# What helps a nanobody hold 8-oxo-dGTP diphosphatase?

The target is 8-oxo-dGTP diphosphatase from Spirochaetales.

Target sequence: MKDAIQNVAAGIFIKDRQVLIAQRNRTTRNPAFRGLWEFPGGKQEEGETILQCLEREIMEEFAVRCRADKILIESPYAYDFGAINLVGISGELLDENLTLTVHDAYRWVRIEDLPNYAFPPADLPLIEHIKNLR

Starting nanobody, the first parent sequence, numbered straight along the chain: QVQLVESGGGLVQAGGSLRLSCTASGYTFSGSTVAWYRQAPGKERELVAAIFRLGRTLYADSVKGRFTISRDNTKNTVSLQMDSLKPEDTAVYYCNARSIGPGYSPNKNFWGQGTQVTVSS

The structures here are computed, and so are the effects on binding: plausible, but predictions, not measurements.

## F52Y

Does F52Y make this binder a better binder?

Result: No, a worse one, by prediction, so the parent sequence stays. F52 sits in the binder's CDR2, where it rests against the target's I5, P76 and N85. With Y52 the model finds no placement it can trust. Tyrosine keeps the aromatic ring but adds a polar hydroxyl, which may suit this largely nonpolar spot less well.

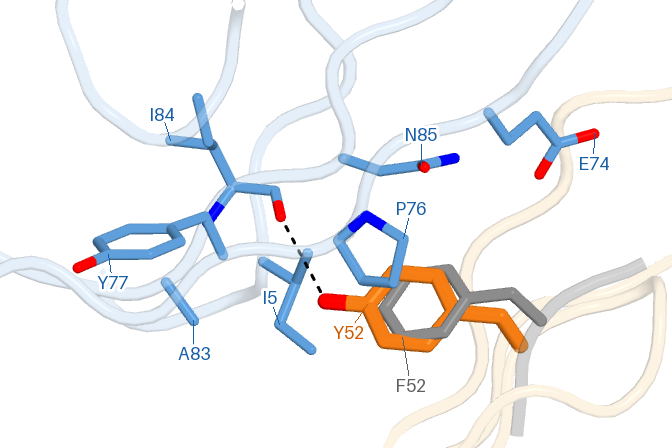
Close-up of F52Y, with the old side chain in gray, the new one in orange and the target's I5, P76 and N85 among the residues in blue. Dashes in these pictures mark polar contacts in a single prediction; a bond that most other predictions lack is treated as absent in the text.

## R53H + R56N

Does R53H + R56N reduce the binder's affinity for the target?

Result: No, predicted affinity seems to increase, and this mutant becomes the parent sequence. Both changes are in CDR2. R53 only grazes the target's I71 and E74, while H53 forms a hydrogen bond to E74 through its own backbone. R56 lies against P76; N56 keeps that contact and its side chain also bonds to the backbone of E74. Nearby, the binder's L54 now packs against I73 and E74. The new contacts around E74 may explain the gain, though the two changes are not tested apart.

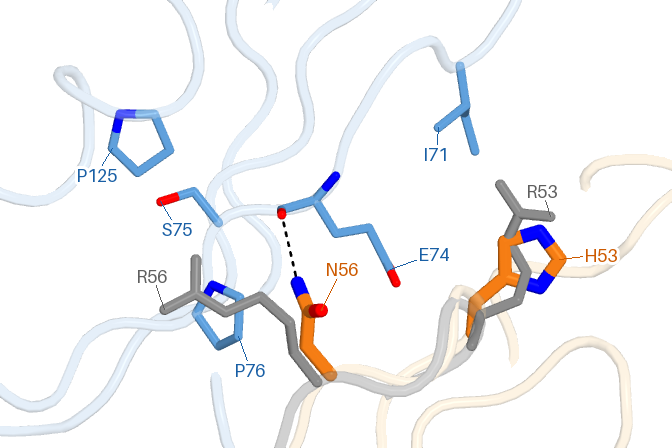
Close-up of R53H + R56N beside the target's I71, E74 and P76.

## F52N + P106L

Can I order F52N + P106L without worrying about losing binding?

Result: No, binding likely drops, and by a wide margin in the prediction; the parent sequence stays. F52 covers the target's I5, P76 and N85, and P106, in CDR3, sits on G47. Neither replacement gets a dependable position in the model. Asparagine is polar and has no ring, so it probably makes a poor stand-in for F52, but the pair cannot show how much P106L contributes.

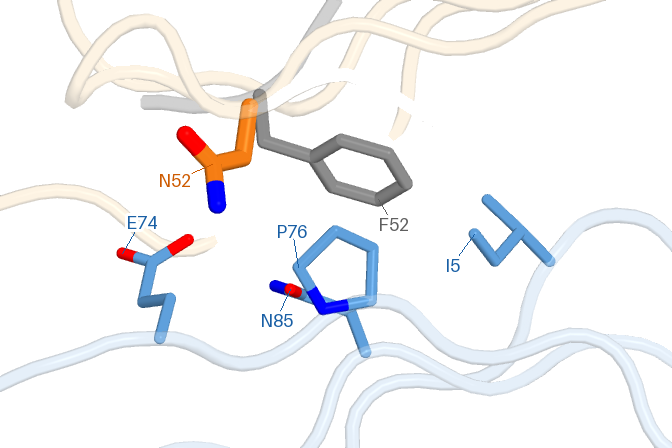
Close-up of F52N beside the target's I5, P76 and N85.

## L58D + S99A

Is binding to the target preserved in the L58D + S99A variant?

Result: No, it's sharply reduced in the prediction, and the parent sequence stays. L58, at the end of CDR2, packs against the target's A78. S99, in CDR3, has only a light touch on N7. The model is unsure where either new side chain goes. A negative charge at D58 is likely unwelcome beside a nonpolar alanine, though S99A may share the blame.

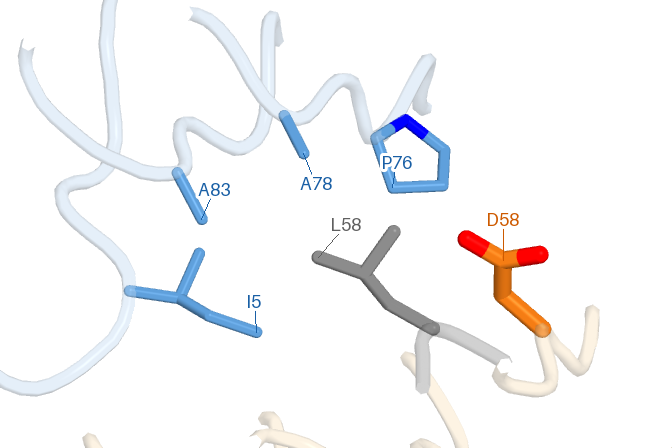
Close-up of L58D beside the target's I5, P76 and A78.

## P106L + N107D

Does P106L + N107D undermine what the parent sequence already does well against the target?

Result: Yes, it undermines it: predicted binding is worse, and the change is not kept. Both residues are in CDR3. P106 packs on the target's G47, and L106 merely brushes G47 and E48. N107 packs on Q44 and E45, its side chain bonds to the backbone of E45, and its backbone bonds to the backbones of G47 and E48. D107 holds none of this steadily. Its negative charge may be repelled by the acidic stretch around E45, E46 and E48.

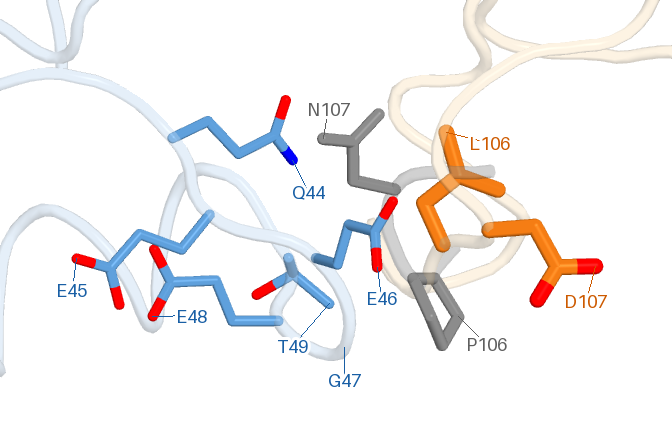
Close-up of P106L + N107D beside the target's Q44, E45, G47 and E48.

## L58Y + N96F

Does L58Y + N96F make this binder a better binder?

Result: No, a far worse one, by prediction, and the parent sequence stands. L58 packs on the target's A78, while N96, in CDR3, barely reaches A4. Neither Y58 nor F96 settles into a reliable pose. Both newcomers are bulkier than the residues they replace, so crowding is a possible cause, but the pair does not say at which position.

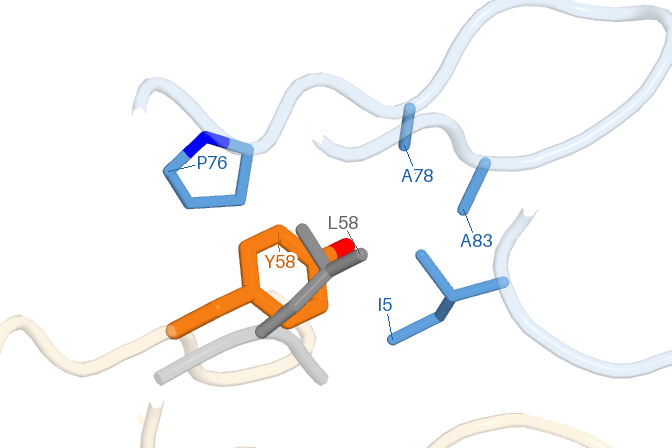
Close-up of L58Y beside the target's I5, P76 and A78.

## R98V + P102V

Does R98V + P102V reduce the binder's affinity for the target?

Result: No, predicted affinity seems to increase, and this mutant is the new parent sequence. Both changes are in CDR3. The side chain of R98 bonds to the backbone of the target's I5; V98 gives that up for light touches on A4, I5 and N7. Position 102 has no steady contact before or after. Elsewhere, the binder's I100 gains a backbone-to-backbone bond with I50 but leaves V87, and N107 loses its bonds to E45 and G47. With gains and losses so mixed, the contacts do not explain the improvement.

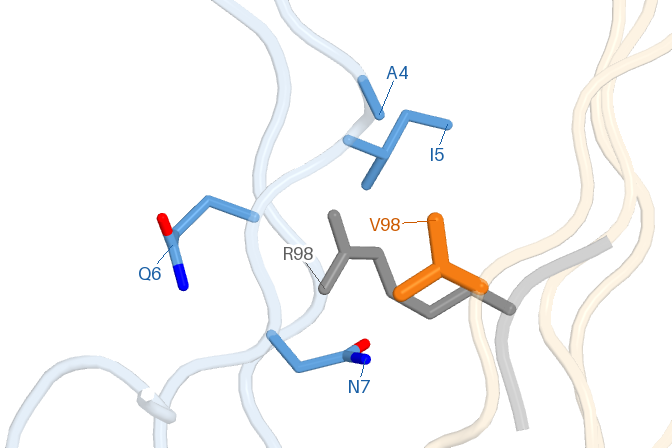
Close-up of R98V beside the target's A4, I5 and N7.

## F52L + V98Y

Can I order F52L + V98Y without worrying about losing binding?

Result: No, binding likely drops, and the predicted loss is large; the parent sequence stays. F52 packs on the target's I5, P76 and N85, and V98 lightly touches A4, I5 and N7. The model cannot place L52 or Y98 with confidence. Leucine is nonpolar but lacks the aromatic ring, which may matter here; the effect of Y98 cannot be separated out.

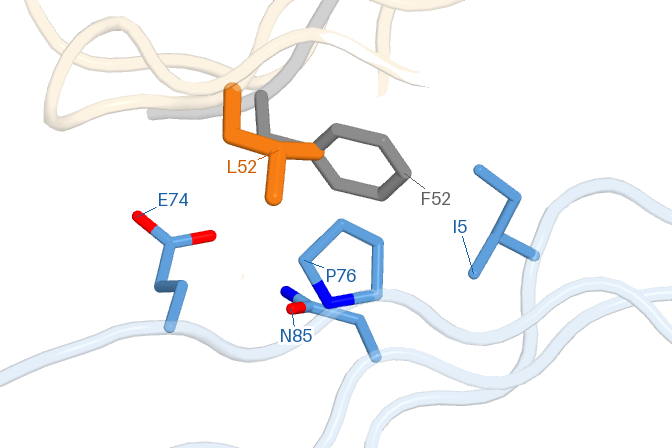
Close-up of F52L beside the target's I5, P76 and N85.

## L58I + G101Y

Is binding to the target preserved in the L58I + G101Y variant?

Result: No, it's reduced in the prediction, and the parent sequence stays. I58 shifts from the target's A78 to P76. In CDR3, G101 only skims Q44 and T49, whereas Y101 forms a backbone-to-backbone bond with T49. The binder's G103 adds similar bonds with G47 and E48, and its N109 packs on A4. These contacts look richer, so they do not explain the poorer result.

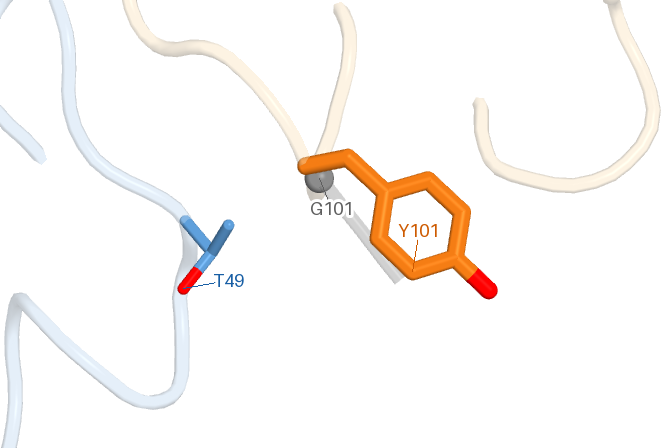
Close-up of G101Y beside the target's T49.

## N96S + G101S

Does N96S + G101S undermine what the parent sequence already does well against the target?

Result: Yes, it undermines it, with worse predicted binding, so neither change is kept. Both positions are in CDR3 and touch the target only lightly. N96 reaches A4, but S96 makes no steady contact, perhaps because serine is shorter. G101 grazes Q44 and T49; S101 grazes T49 alone. These are small losses, and the pair does not show which counts.

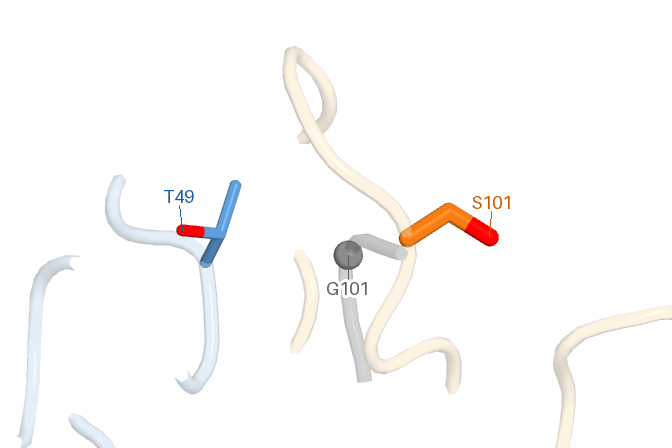
Close-up of G101S beside the target's T49.

## I100L

Does I100L make this binder a better binder?

Result: Yes, it does, by prediction, and L100 joins the parent sequence. I100, in CDR3, packs on the target's N7, I50 and I71, and its backbone bonds to Q44 and I50. L100 keeps both backbone bonds and the packing on N7 and I50, but not that on I71. The two side chains are equally nonpolar and differ in shape. The contacts do not explain the gain, but as the only change, I100L can be credited with it.

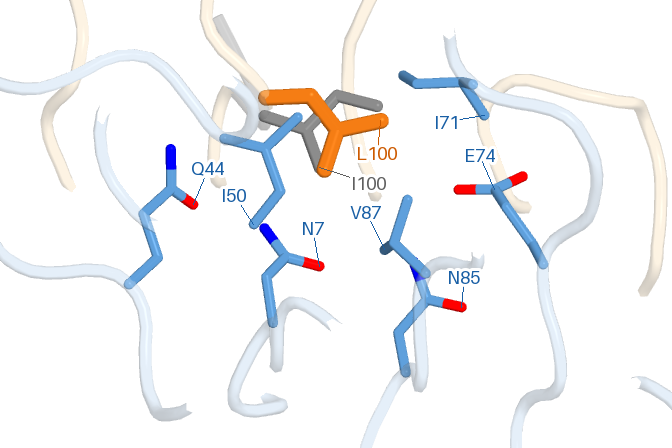
Close-up of I100L beside the target's N7, Q44, I50 and I71.

## G101L + N107H

Does G101L + N107H reduce the binder's affinity for the target?

Result: No, predicted affinity seems to increase, and this mutant becomes the parent sequence. In CDR3, L101 trades a light touch on the target's Q44 for one on I71, keeping T49. N107 gives up its packing and bonds at G47 and E48, and H107 just grazes E46. Elsewhere, the binder's R45 side chain gains a bond to the backbone of K2, and Y104 a backbone-to-backbone bond with G47, while L100 loses its bond to Q44. The nonpolar L101 may suit I71, but the pair leaves the credit shared.

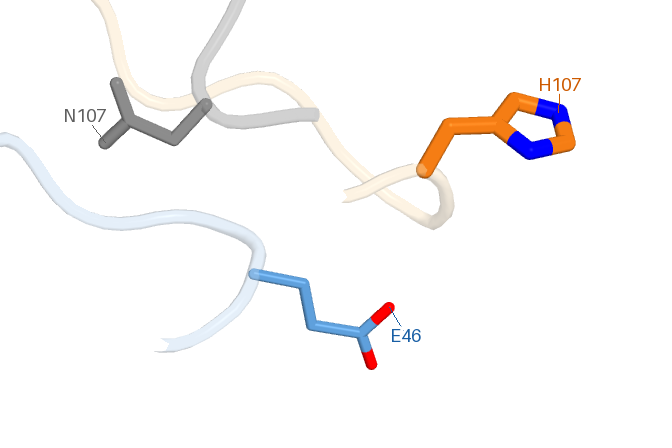
Close-up of N107H beside the target's E46, with the old binder laid onto the new pose.

## T33S

Can I order T33S without worrying about losing binding?

Result: No, binding likely drops, according to the prediction, and the parent sequence stays. T33, in CDR1, packs on the target's I5 and hydrogen-bonds to N7. S33 only skims I5, N7, E74 and N85. The binder's L58 gains packing on P76 and A78, but L47 loses I5 and Y104 loses its bond to G47. Serine lacks threonine's methyl group, which probably weakens the packing on I5.

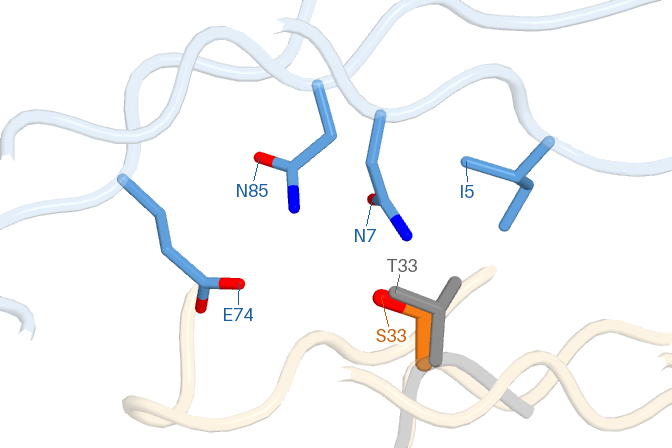
Close-up of T33S beside the target's I5, N7 and E74.

## L54Y + S105H

Is binding to the target preserved in the L54Y + S105H variant?

Result: No, it's reduced in the prediction, and the parent sequence stays. L54, in CDR2, packs on the target's I73 and E74 and bonds to E74 through its backbone. Y54 keeps all that, packs on I71 too, and bonds to the backbone of I71 through its side chain. In CDR3, H105 packs on G47, which S105 hardly meets. Both positions gain contacts, so the contacts leave the loss unexplained.

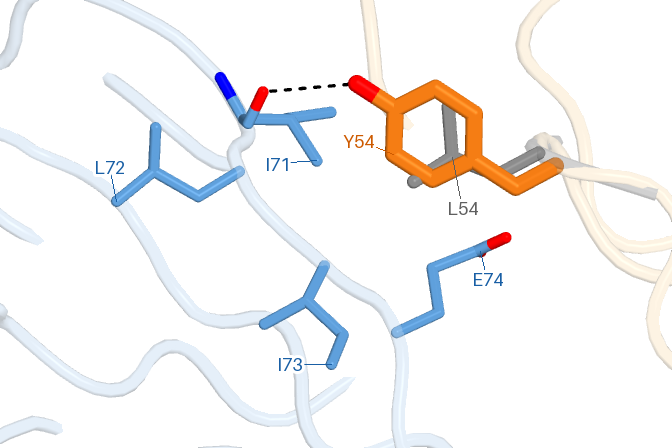
Close-up of L54Y beside the target's I71, I73 and E74.

## V98R + V102P

Does V98R + V102P undermine what the parent sequence already does well against the target?

Result: Yes, it undermines it, and predicted binding is far worse; the parent sequence stays. The side chain of R98 bonds to the target's Q44 and to the backbone of E45, where V98 has only light touches. P102 packs on T49, L101 on I71, and H107 regains G47 and E48. Against that, R45 loses its bond to K2 and Y104 its bond to G47. Those losses may matter, but the contacts do not account for so large a drop.

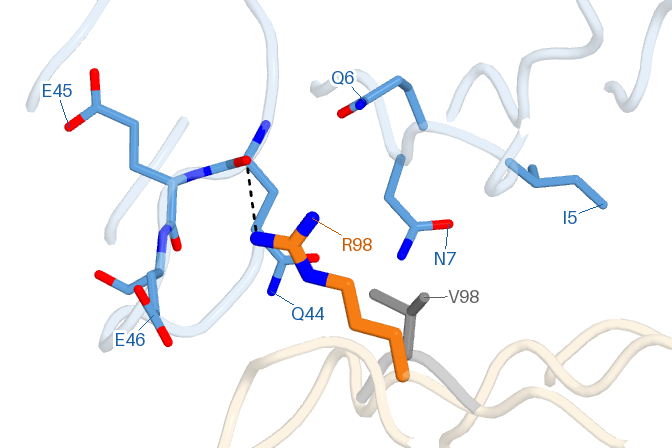
Close-up of V98R beside the target's Q44, E45 and N7, from the mutant with V102P.

## V98R + L101S

Does V98R + L101S make this binder a better binder?

Result: No, a far worse one, by prediction, and the parent sequence stays. This time R98 only brushes the target's I5, Q6 and N7. S101 still grazes T49 but no longer I71, perhaps because it is smaller and more polar than leucine. Y37 now packs on A4 and V102 on T49, yet the binder loses three bonds: R45 to K2, N56 to E74 and Y104 to G47.

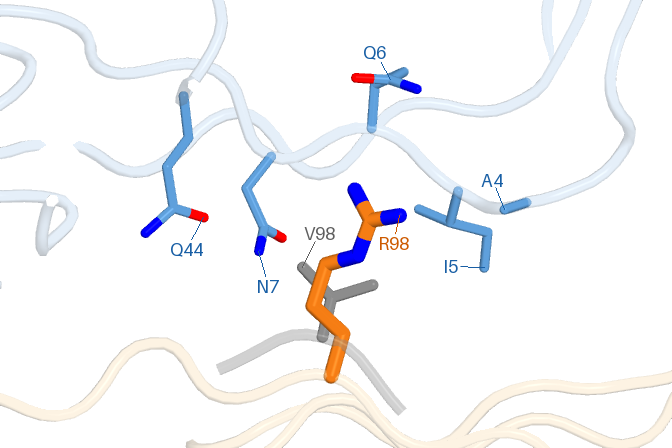
Close-up of V98R beside the target's I5, Q6 and N7, from the mutant with L101S.

## H53V + L54E

Does H53V + L54E reduce the binder's affinity for the target?

Result: Yes, predicted affinity seems to decrease, and greatly; the parent sequence stays. Both changes are in CDR2. V53 keeps the backbone bond to the target's E74 and packs on it as well. E54 also bonds to E74 but loses the packing on I73, and N56 loses its bond to the backbone of E74. E54 brings a negative charge close to that of E74, and their repulsion is a likely cause.

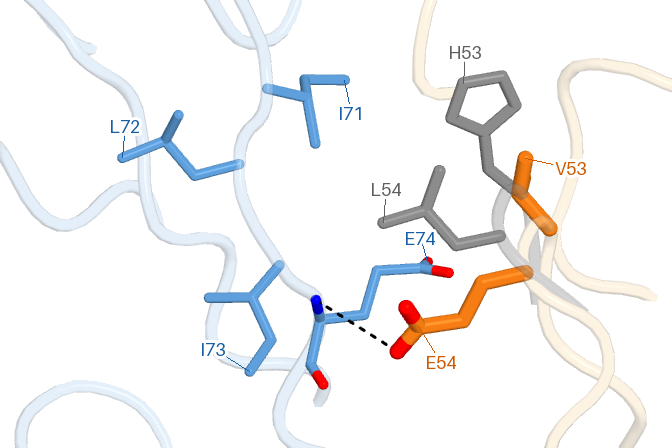
Close-up of H53V + L54E beside the target's I73 and E74.

## H53N + G55Y

Can I order H53N + G55Y without worrying about losing binding?

Result: No, binding likely drops, by prediction, and the parent sequence stays. N53 keeps the backbone bond to the target's E74, but Y55 has no steady contact where G55 had a slight one with E74. The binder's E44 gains a salt bridge with K2, L58 packs on P76 and L101 on I71. Lost are the N56 bond to the backbone of E74 and the Y104 bond to G47, which may outweigh the gains.

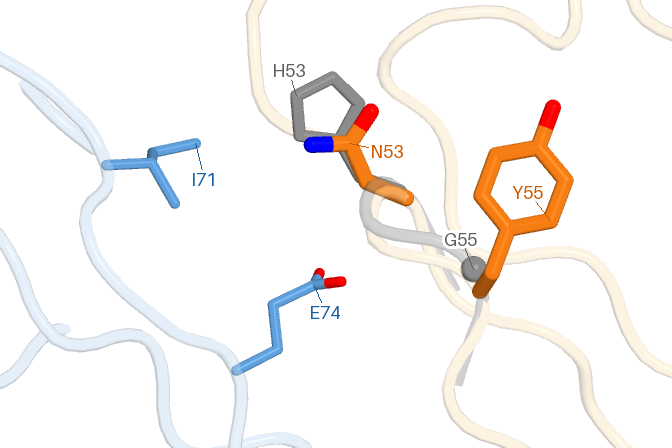
Close-up of H53N + G55Y beside the target's I71 and E74.

## The final sequence

The best design is the mutant formed at G101L + N107H. It carries R53H, R56N, R98V, I100L, G101L, P102V and N107H, and is predicted to bind far better than the starting nanobody.

Final sequence: QVQLVESGGGLVQAGGSLRLSCTASGYTFSGSTVAWYRQAPGKERELVAAIFHLGNTLYADSVKGRFTISRDNTKNTVSLQMDSLKPEDTAVYYCNAVSLLVGYSPHKNFWGQGTQVTVSS

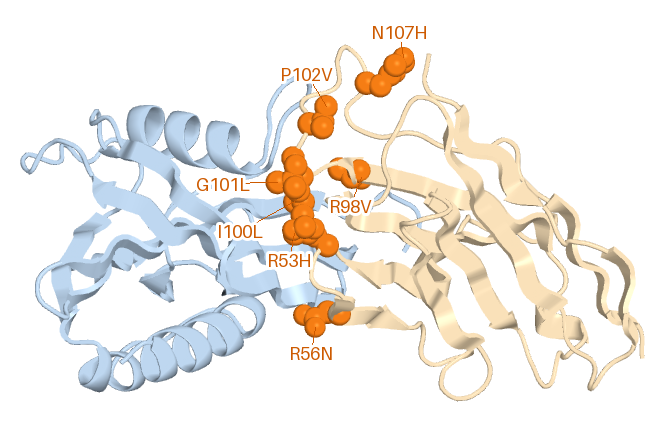
The whole final complex, with the target in pale blue, the binder in pale orange and the side chains that differ from the start as orange spheres.

## What this target wants from a binder

The predictions favor a nonpolar aromatic at binder position 52, against the target's I5, P76 and N85. Tyrosine alone does worse there, and asparagine and leucine fail in pairs. They favor threonine at 33, which both packs on I5 and bonds to N7, and leucine over isoleucine at 100, beside N7, I50 and I71.

Around the target's E74, they favor N56, whose side chain bonds to the strand's backbone, and a nonpolar L54. Position 53 bonds through its backbone, so its side chain may matter less. An acid at 54 is best avoided, as is one at 107, near E45, E46 and E48, though both were tried only in pairs.

Leucine at 58 outlasts aspartate, tyrosine and isoleucine, and valine at 98 outlasts tyrosine and a return to arginine, again only in pairs. Leucine at 101 arrives in a winning pair, while serine and tyrosine there appear only in losing ones.

At the edges, the final model also relies on the binder's Y37 and R45 bonding to the backbone at D3, I5 and K2, and on K108 bonding to Q6 and Q44. A last caution: several mutants gain contacts and still rank lower, so the predictions favor contacts of a suitable kind over a greater number of them.